The target was D-lyxose ketol-isomerase.

Target sequence: MRGTEWREARDRVAEMFRKAGIALTPSELEKVEVADFGLGNLAVQGLQLVTYINTDRYCAKELALFPHQTCPEHLHPPVGGDPGKMETFRCRWGKVFLYVEGEPAASVQAAVPPGSEAYYTVFHEIVLTPGEQYTIPPGTKHWFQGGPEGAIVSEFSSTSRDEFDIFTDPKVERMPVIEFDD

Starting minibinder: NDDDDERDIVQQMQLTRYMERVLLEVFGLDPAPEIEEAAAEVMAAVEGMPIREARERIRSVLEELGEELAREQQ

Folding the sequences together gives this model.
């Protein structure tokens, strides 16, 4: 993605957090991760992340989802003998639709990204509004989508190694390149 | 100025994460101290390169080092 697209996403994240009353420092905003998963359409399949801390024992992040924005289906595998990341999503603002392995919902409220239907295979629905939370076990396939106004989700987890996530879509690149023109 | 500082921070963040990925792919968890020293030298050598060129350099050097170490174990 282009540096201007990264900057626009960063500024939009800052606005969302200000509206939600959740403080971020200037240093945290300068380090915001903007993932388009190498798919070239941030608004449809994308995620913005602010990492507070990631250690060999635990990790804390904020996830920002723009309206209807989808994080593609993936799982957190074992890495070097360590179990995969175990993570708790706690909704802080807006609404998030979370889909995990399990009994599929009769009527799914999120829209699977058009053209990517083959890469979304789990449909047990968990809807999180502010204050609600859910813990995703290691190695569990999941995907999630911001509601009509977007969402802010705190992620509390064991050590994060997101670069080793296994995505159902083989075209996904977890570390896409951000290019600045100058 | 602020735009140049922002660019430098984002570029360094991208290269650091890429280096960590390549190290784990080639050498696994907890690479030997000499591998970490080689990685630090590569990070210094790519400073100021365009991001795609820097990523190619990182991967090329580390993959070649991994091949050399594999051959020495013959």
């Amino acid at each position: 993605m282009r540096g201007t697209e990264w900057r626009e996403a960063r500024d939009r994240v800052a606005e969302m957090f200000r509206k939600a009353g959740i403080a971020l420092t200037p240093s945290e905003l300068e380090k915001v991760e903007v993932a388009d998963f190498g798919l070239g359409n941030l608004a449809v399949q994308g995620l913005q992340l602010v990492t507070y801390i990631n250690t060999d024992r635990y990790c804390a992040k904020e996830l920002a989802l723009f309206p209807h924005q989808t994080c593609p289906e993936h799982l957190h595998p074992p890495v070097g003998g360590d179990p995969g990341k175990m993570e708790t999503f706690r909704c802080r603002w807006g609404k998030v639709f979370l889909y995990v392995e399990g009994e599929p919902a009769a009527s799914v409220q999120a829209a699977v990204p058009p053209g990517s239907e083959a890469y979304y295979t789990v449909f047990h629905e968990i809807v999180l509004t502010p204050g609600e939370q859910y813990t995703i076990p290691p190695g569990t396939k999941h995907w999630f989508q911001g509601g009509p106004e977007g969402a802010i989700v705190s992620e509390f987890s064991s050590t994060s190694r997101d670069e080793f996530d296994i995505f159902t879509d083989p075209k996904v690149e977890r570390m896409p390149v951000i290019e600045f023109d100058d | 100025n602020d735009d140049d500082d922002e660019r430098d921070i984002v570029q360094q963040m991208q290269l650091t994460r890429y280096m960590e990925r390549v190290l784990l792919e080639v050498f696994g968890l907890d690479p030997a101290p000499e591998i970490e020293e080689a990685a630090a030298e590569v990070m210094a050598a790519v400073e100021g390169m365009p991001i795609r060129e820097a990523r190619e350099r990182i991967r090329s050097v580390l993959e070649e080092l991994g091949e050399e170490l594999a051959r020495e174990q013959q």

All structures and binding outcomes here were computational predictions, and none was measured.

The first mutant, p.Leu24Ile, was far more likely to bind than the starting design, by the model. The start had no reliable docked position, whereas the mutant settled with Ile24, in the binder's first helix, against target Phe164. The β-branched side chain may have fitted the aromatic ring better, though there were no earlier contacts to compare. This mutant became the parent.

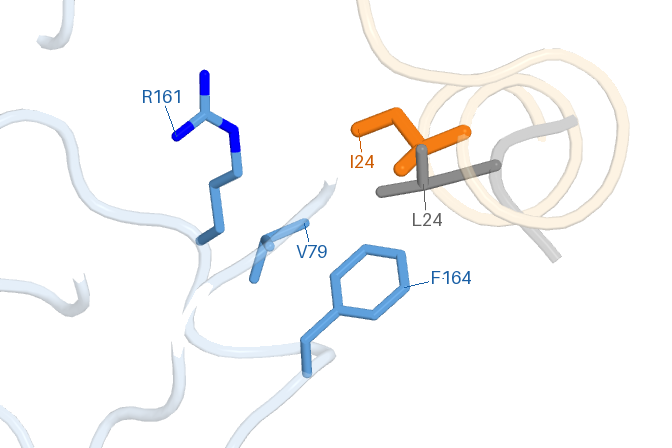
p.Leu24Ile near target Val79, Arg161 and Phe164, with the old side chain gray, the new one orange and target residues blue. The close-ups each come from a single predicted structure, whose polar contacts are dashed; the text counts only contacts that most of the models share.

Combining p.Glu6Tyr and p.Glu25Trp was predicted to be strongly deleterious. In the parent, binder Glu6 had touched target Trp6 and formed salt bridges with target Arg7 and Arg10, while binder Glu25 lay against Phe164. With aromatics at both positions, no dependable complex emerged. Lost charge pairing or added bulk could have been responsible.

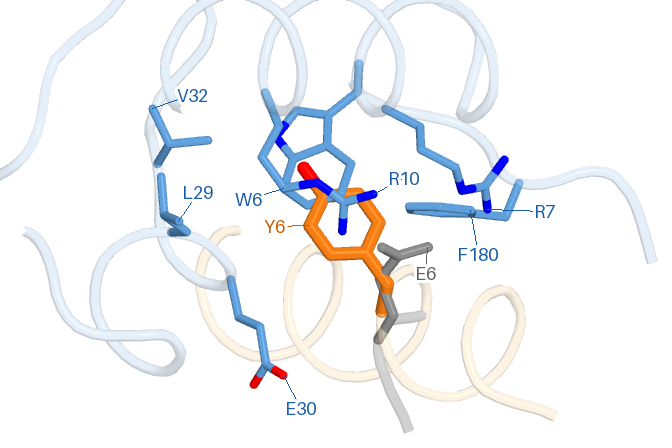
p.Glu6Tyr overlaid on the parent's pose, near target Trp6, Arg7, Arg10 and Glu30.

The mutant with p.Tyr18Pro and p.Glu25Lys came out far behind in the prediction, and its placement was uncertain. Binder Tyr18 had rested on target Met175. Proline removed that ring and probably disturbed the first helix, while lysine reversed the charge beside target Phe164. Their effects could not be separated.

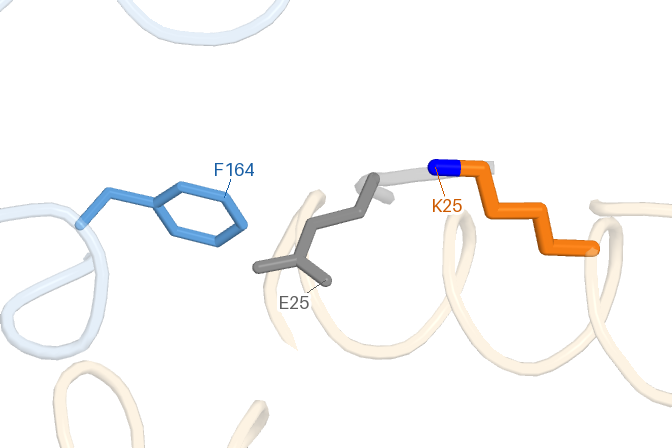
p.Glu25Lys overlaid on the parent's pose, beside target Phe164.

Together, p.Ile9Trp, p.Gln11Arg and p.Arg21Asn were predicted to weaken binding greatly. Binder Ile9 had contacted target Glu30, and Gln11 had only grazed Ile178. Binder Arg21 had stretched across Glu163, Phe164 and Met175 and paired with Glu173. The mutant found no convincing pose, perhaps because asparagine was too short and polar for that patch, or tryptophan too large at position 9.

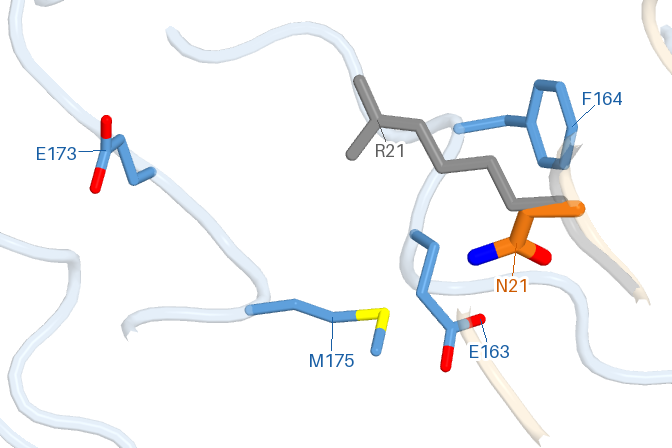
p.Arg21Asn with target Glu163, Phe164, Glu173 and Met175.

On its own, p.Glu6Met was computed to be unfavorable. Methionine lay against target Trp6 and Arg7 but could not replace the glutamate's salt bridges to Arg7 and Arg10. This suggested that negative charge mattered more here than nonpolar contact.

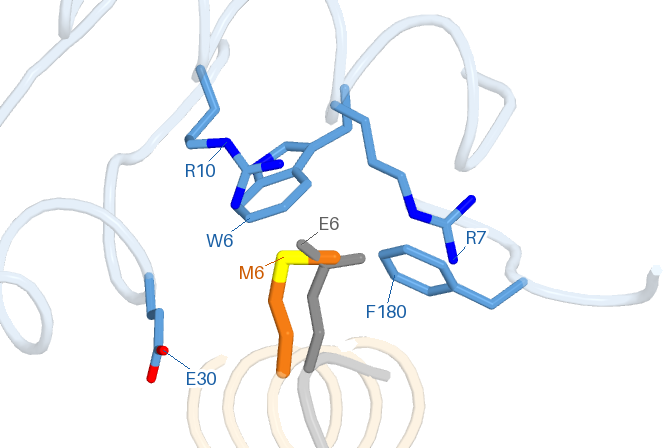
p.Glu6Met among target Trp6, Arg7, Arg10, Glu30 and Phe180.

The combination of p.Asp5Arg, p.Val10Leu and p.Arg21Met was predicted to be beneficial. Binder Asp5 had lacked a consistent partner, whereas Arg5 formed a salt bridge with target Glu30. Leu10 kept the valine's contacts with Trp6 and Phe180 but not Ile178. Met21 gave up the Glu173 salt bridge while still covering Glu163, Phe164 and Met175, a partly hydrophobic surface suited to its flexible, nonpolar chain. Binder Glu20 also no longer sat close to the like-charged Glu163. No mutation could be credited alone, and all three passed into the new parent.

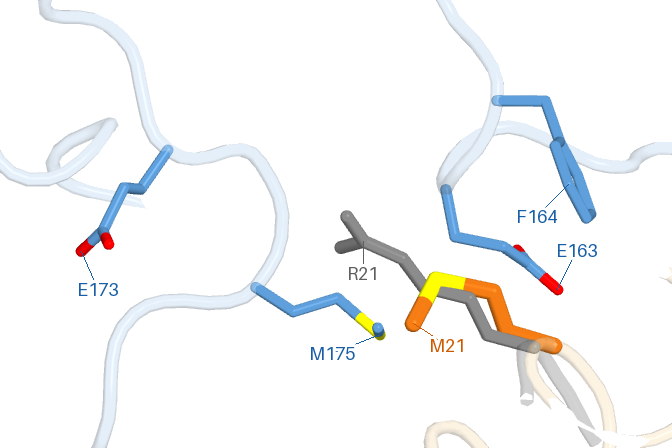
p.Arg21Met with target Glu163, Phe164, Glu173 and Met175.

With p.Glu6Tyr, p.Leu10Ile and p.Arg17His, the binder was much less likely to bind, by the model. Tyr6 touched target Trp6, Arg10 and Glu30 and hydrogen-bonded to Arg10, but the salt bridges were gone. Binder Ile10 added contact with Ile178. His17 met Glu163 and Met175 and hydrogen-bonded to the former, yet lacked the arginine's salt bridges to Glu33 and Glu163. The lost ion pairs plausibly outweighed the new contacts, even with Arg17 no longer near the positive target Arg174.

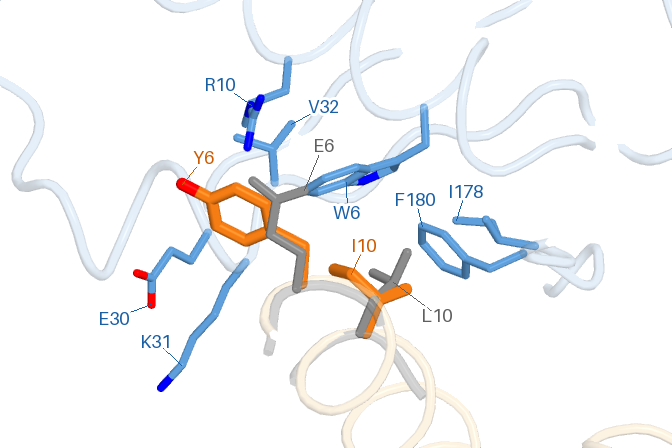
p.Leu10Ile and p.Glu6Tyr near target Trp6, Arg10, Glu30, Ile178 and Phe180.

The model computed p.Glu6Ser, p.Arg17Met and p.Glu25Val together to be highly unfavorable, and could not dock the mutant with confidence. Neutral side chains again replaced the binder's charges facing target Arg7 and Arg10 and facing Glu33 and Glu163, a likely cause. Valine also shortened the side chain that had reached target Phe164.

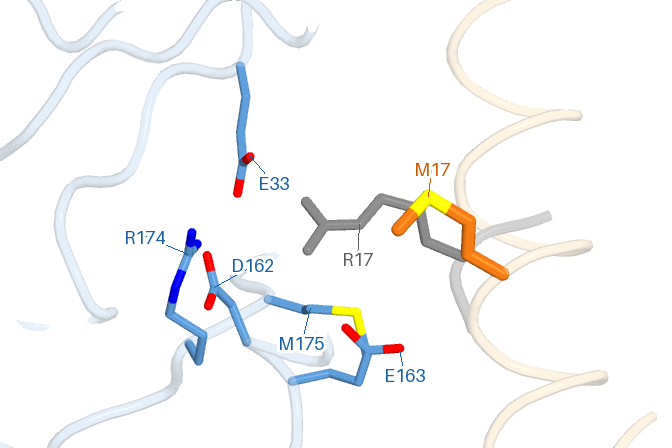
p.Arg17Met overlaid on the parent's pose, near target Glu33, Glu163, Arg174 and Met175.

A mutant carrying p.Met13Glu, p.Gln14Met and p.Ile51Val fell far behind in the prediction and had no settled pose. Binder Met13 had lain along target Lys31, Gln14 had hydrogen-bonded to the Ile178 backbone, and Ile51, in the third helix, had touched Val177. Methionine could not supply the glutamine's hydrogen bond, and valine offered less nonpolar surface. Any attraction between the new glutamate and Lys31 apparently did not compensate.

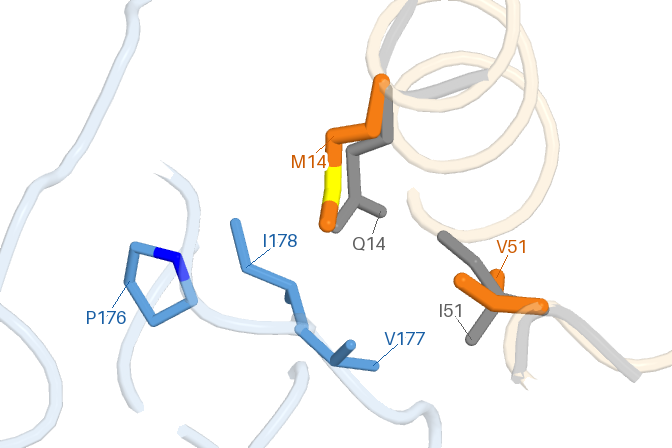
p.Gln14Met and p.Ile51Val overlaid on the parent's pose, beside target Pro176, Val177 and Ile178.

Pairing p.Arg7Leu with p.Arg17Asn was predicted to weaken binding sharply, leaving the binder's position unresolved. Binder Arg7 had leaned on target Phe180, and leucine may have lacked the reach to do so. Asparagine removed the charge facing Glu33 and Glu163. Every replacement of Arg17 had now fared badly, though always alongside other mutations.

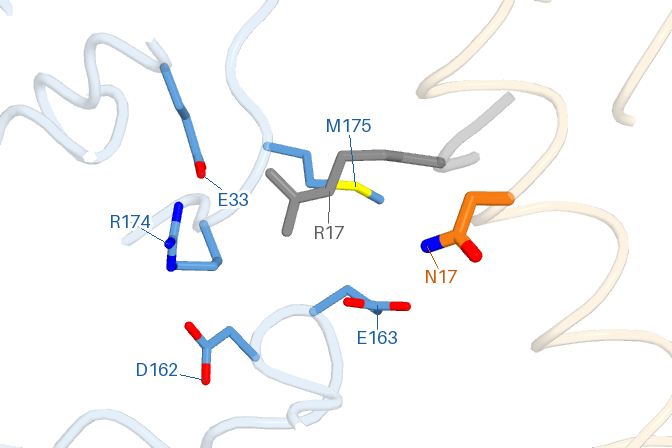
p.Arg17Asn overlaid on the parent's pose, near target Glu33, Glu163, Arg174 and Met175.

The set p.Arg5Thr, p.Glu6Met and p.Ile51Met was predicted to be very deleterious. Thr5 lost the salt bridge to target Glu30, and Met6 traded its ion pairs for packing on target Trp6, Arg7 and Phe180. Met51 still touched Val177. Elsewhere, binder Ile9 left Glu30, and the Gln14 hydrogen bond moved from the backbone of Ile178 to that of Pro176. Losing neighboring charge pairs may have let the helix shift.

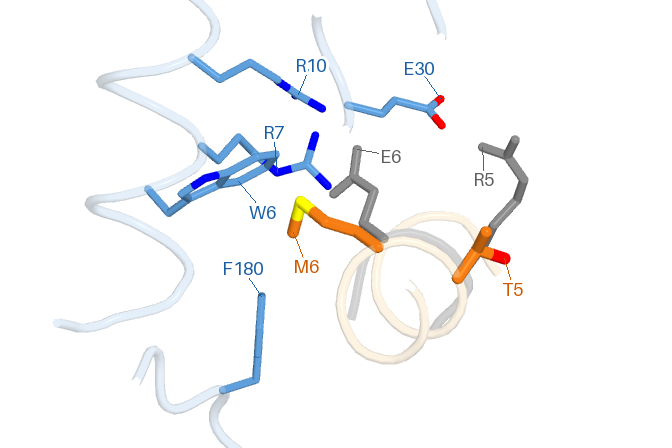
p.Glu6Met and p.Arg5Thr near target Trp6, Arg7, Arg10, Glu30 and Phe180.

The single mutant p.Ile9His came out behind in the prediction. Isoleucine had packed against target Glu30, but histidine found no lasting partner. Binder Arg5 lost its salt bridge to Glu30, and binder Glu6 came close to that same negative residue. Although binder Arg17 and Arg55 gained contacts with Met175 and Val177, respectively, the aliphatic side chain seemed important for seating this end of the helix.

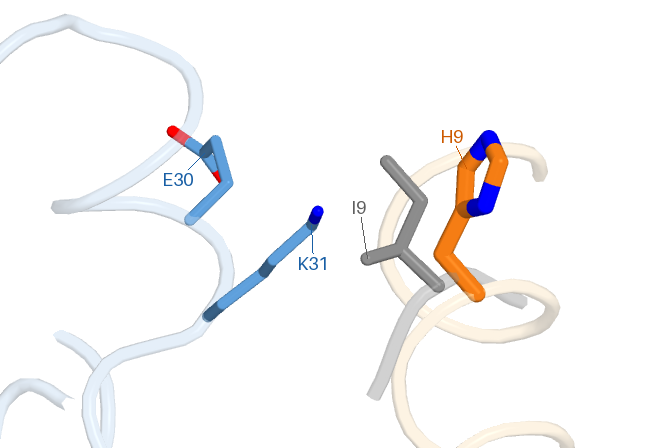
p.Ile9His beside target Glu30 and Lys31.

Introducing p.Glu6Asp and p.Glu20Arg was predicted to strengthen binding greatly. The shorter Asp6 kept the salt bridges to target Arg7 and Arg10 and also packed against Trp6, Arg7 and Phe180. Binder Glu20 had made no persistent contact, whereas Arg20 paired with Glu163 and hydrogen-bonded to the Ser160 backbone, despite the positive Arg161 nearby. Binder Ile9, Ile51 and Arg55 gained contacts with Trp6, Glu179 and Val177, respectively, suggesting a closer overall fit. Neither mutation was tested alone, and both entered the parent.

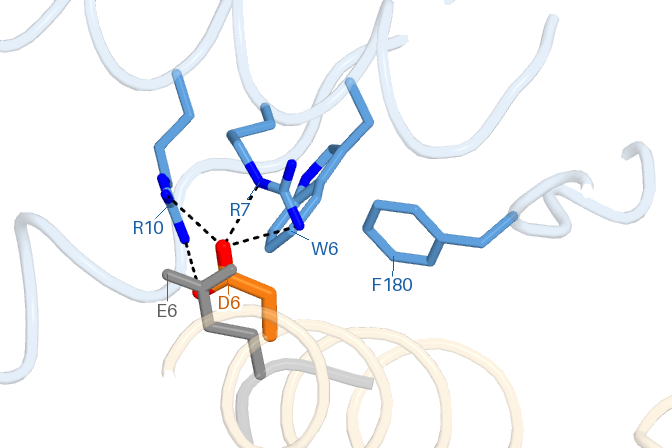
p.Glu6Asp with target Trp6, Arg7, Arg10 and Phe180.

The pair p.Asp3Glu and p.Asp30His was predicted to be about neutral. Binder Asp3 had formed a salt bridge with target Arg7, while Glu3 only brushed Arg7 and Phe180. His30, in a binder loop, skimmed target Asp56 where aspartate had made no regular contact. A new hydrogen bond from binder Arg7 to the Asp181 backbone may have offset the lost bridge. The parent was retained.

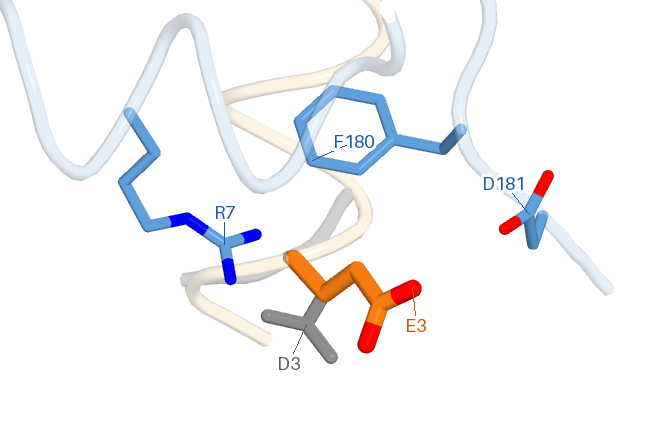
p.Asp3Glu near target Arg7, Phe180 and Asp181.

The mutation p.Leu10Ala was computed to be strongly unfavorable. In this parent, leucine had spanned target Trp6, Ile178 and Phe180, but alanine reached only Phe180. Binder Ile9 also lost Trp6, and Ile51 lost Glu179. A methyl group probably left this hydrophobic site underfilled, loosening the surrounding interface.

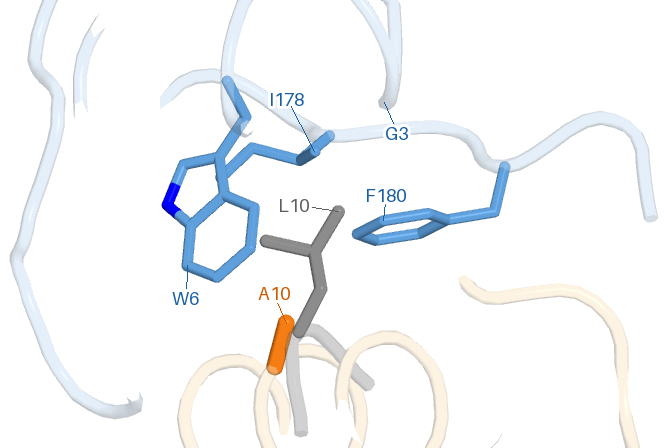
p.Leu10Ala among target Gly3, Trp6, Ile178 and Phe180.

The best design carried p.Asp5Arg, p.Glu6Asp, p.Val10Leu, p.Glu20Arg, p.Arg21Met and p.Leu24Ile. It had a confidently modelled interface and came out far ahead of the start in the prediction.

Final minibinder: NDDDRDRDILQQMQLTRYMRMVLIEVFGLDPAPEIEEAAAEVMAAVEGMPIREARERIRSVLEELGEELAREQQ

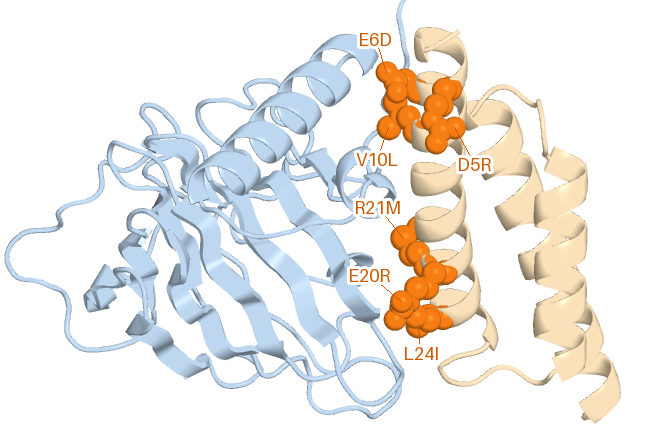
The final complex, with the target pale blue, the binder pale orange and side chains that differ from the start as orange spheres.

Overall, the predictions favored a long first helix with nonpolar anchors at two sites. Binder Leu10 filled the space by target Trp6, Ile178 and Phe180, with Ile9 alongside on Trp6 and Glu30, while Met21 and Ile24 covered Phe164. Matched charges flanked these anchors: an acid at binder position 6 for target Arg7 and Arg10, Arg5 for Glu30, and Arg20 for Glu163. Binder Arg17 ended up lying against Glu33 and Met175. Gln14 and the third helix's Ile51, Arg52 and Arg55 held the target's C-terminal loop through packing, backbone hydrogen bonds and a salt bridge to Glu179.

Single mutants gave the clearest predicted warnings, against removing the charge at position 6, placing histidine at 9 or shrinking 10 to alanine. Combined mutants suggested, less directly, keeping Arg17, Glu25 and a hydrogen-bond partner at 14, and avoiding proline within the first helix.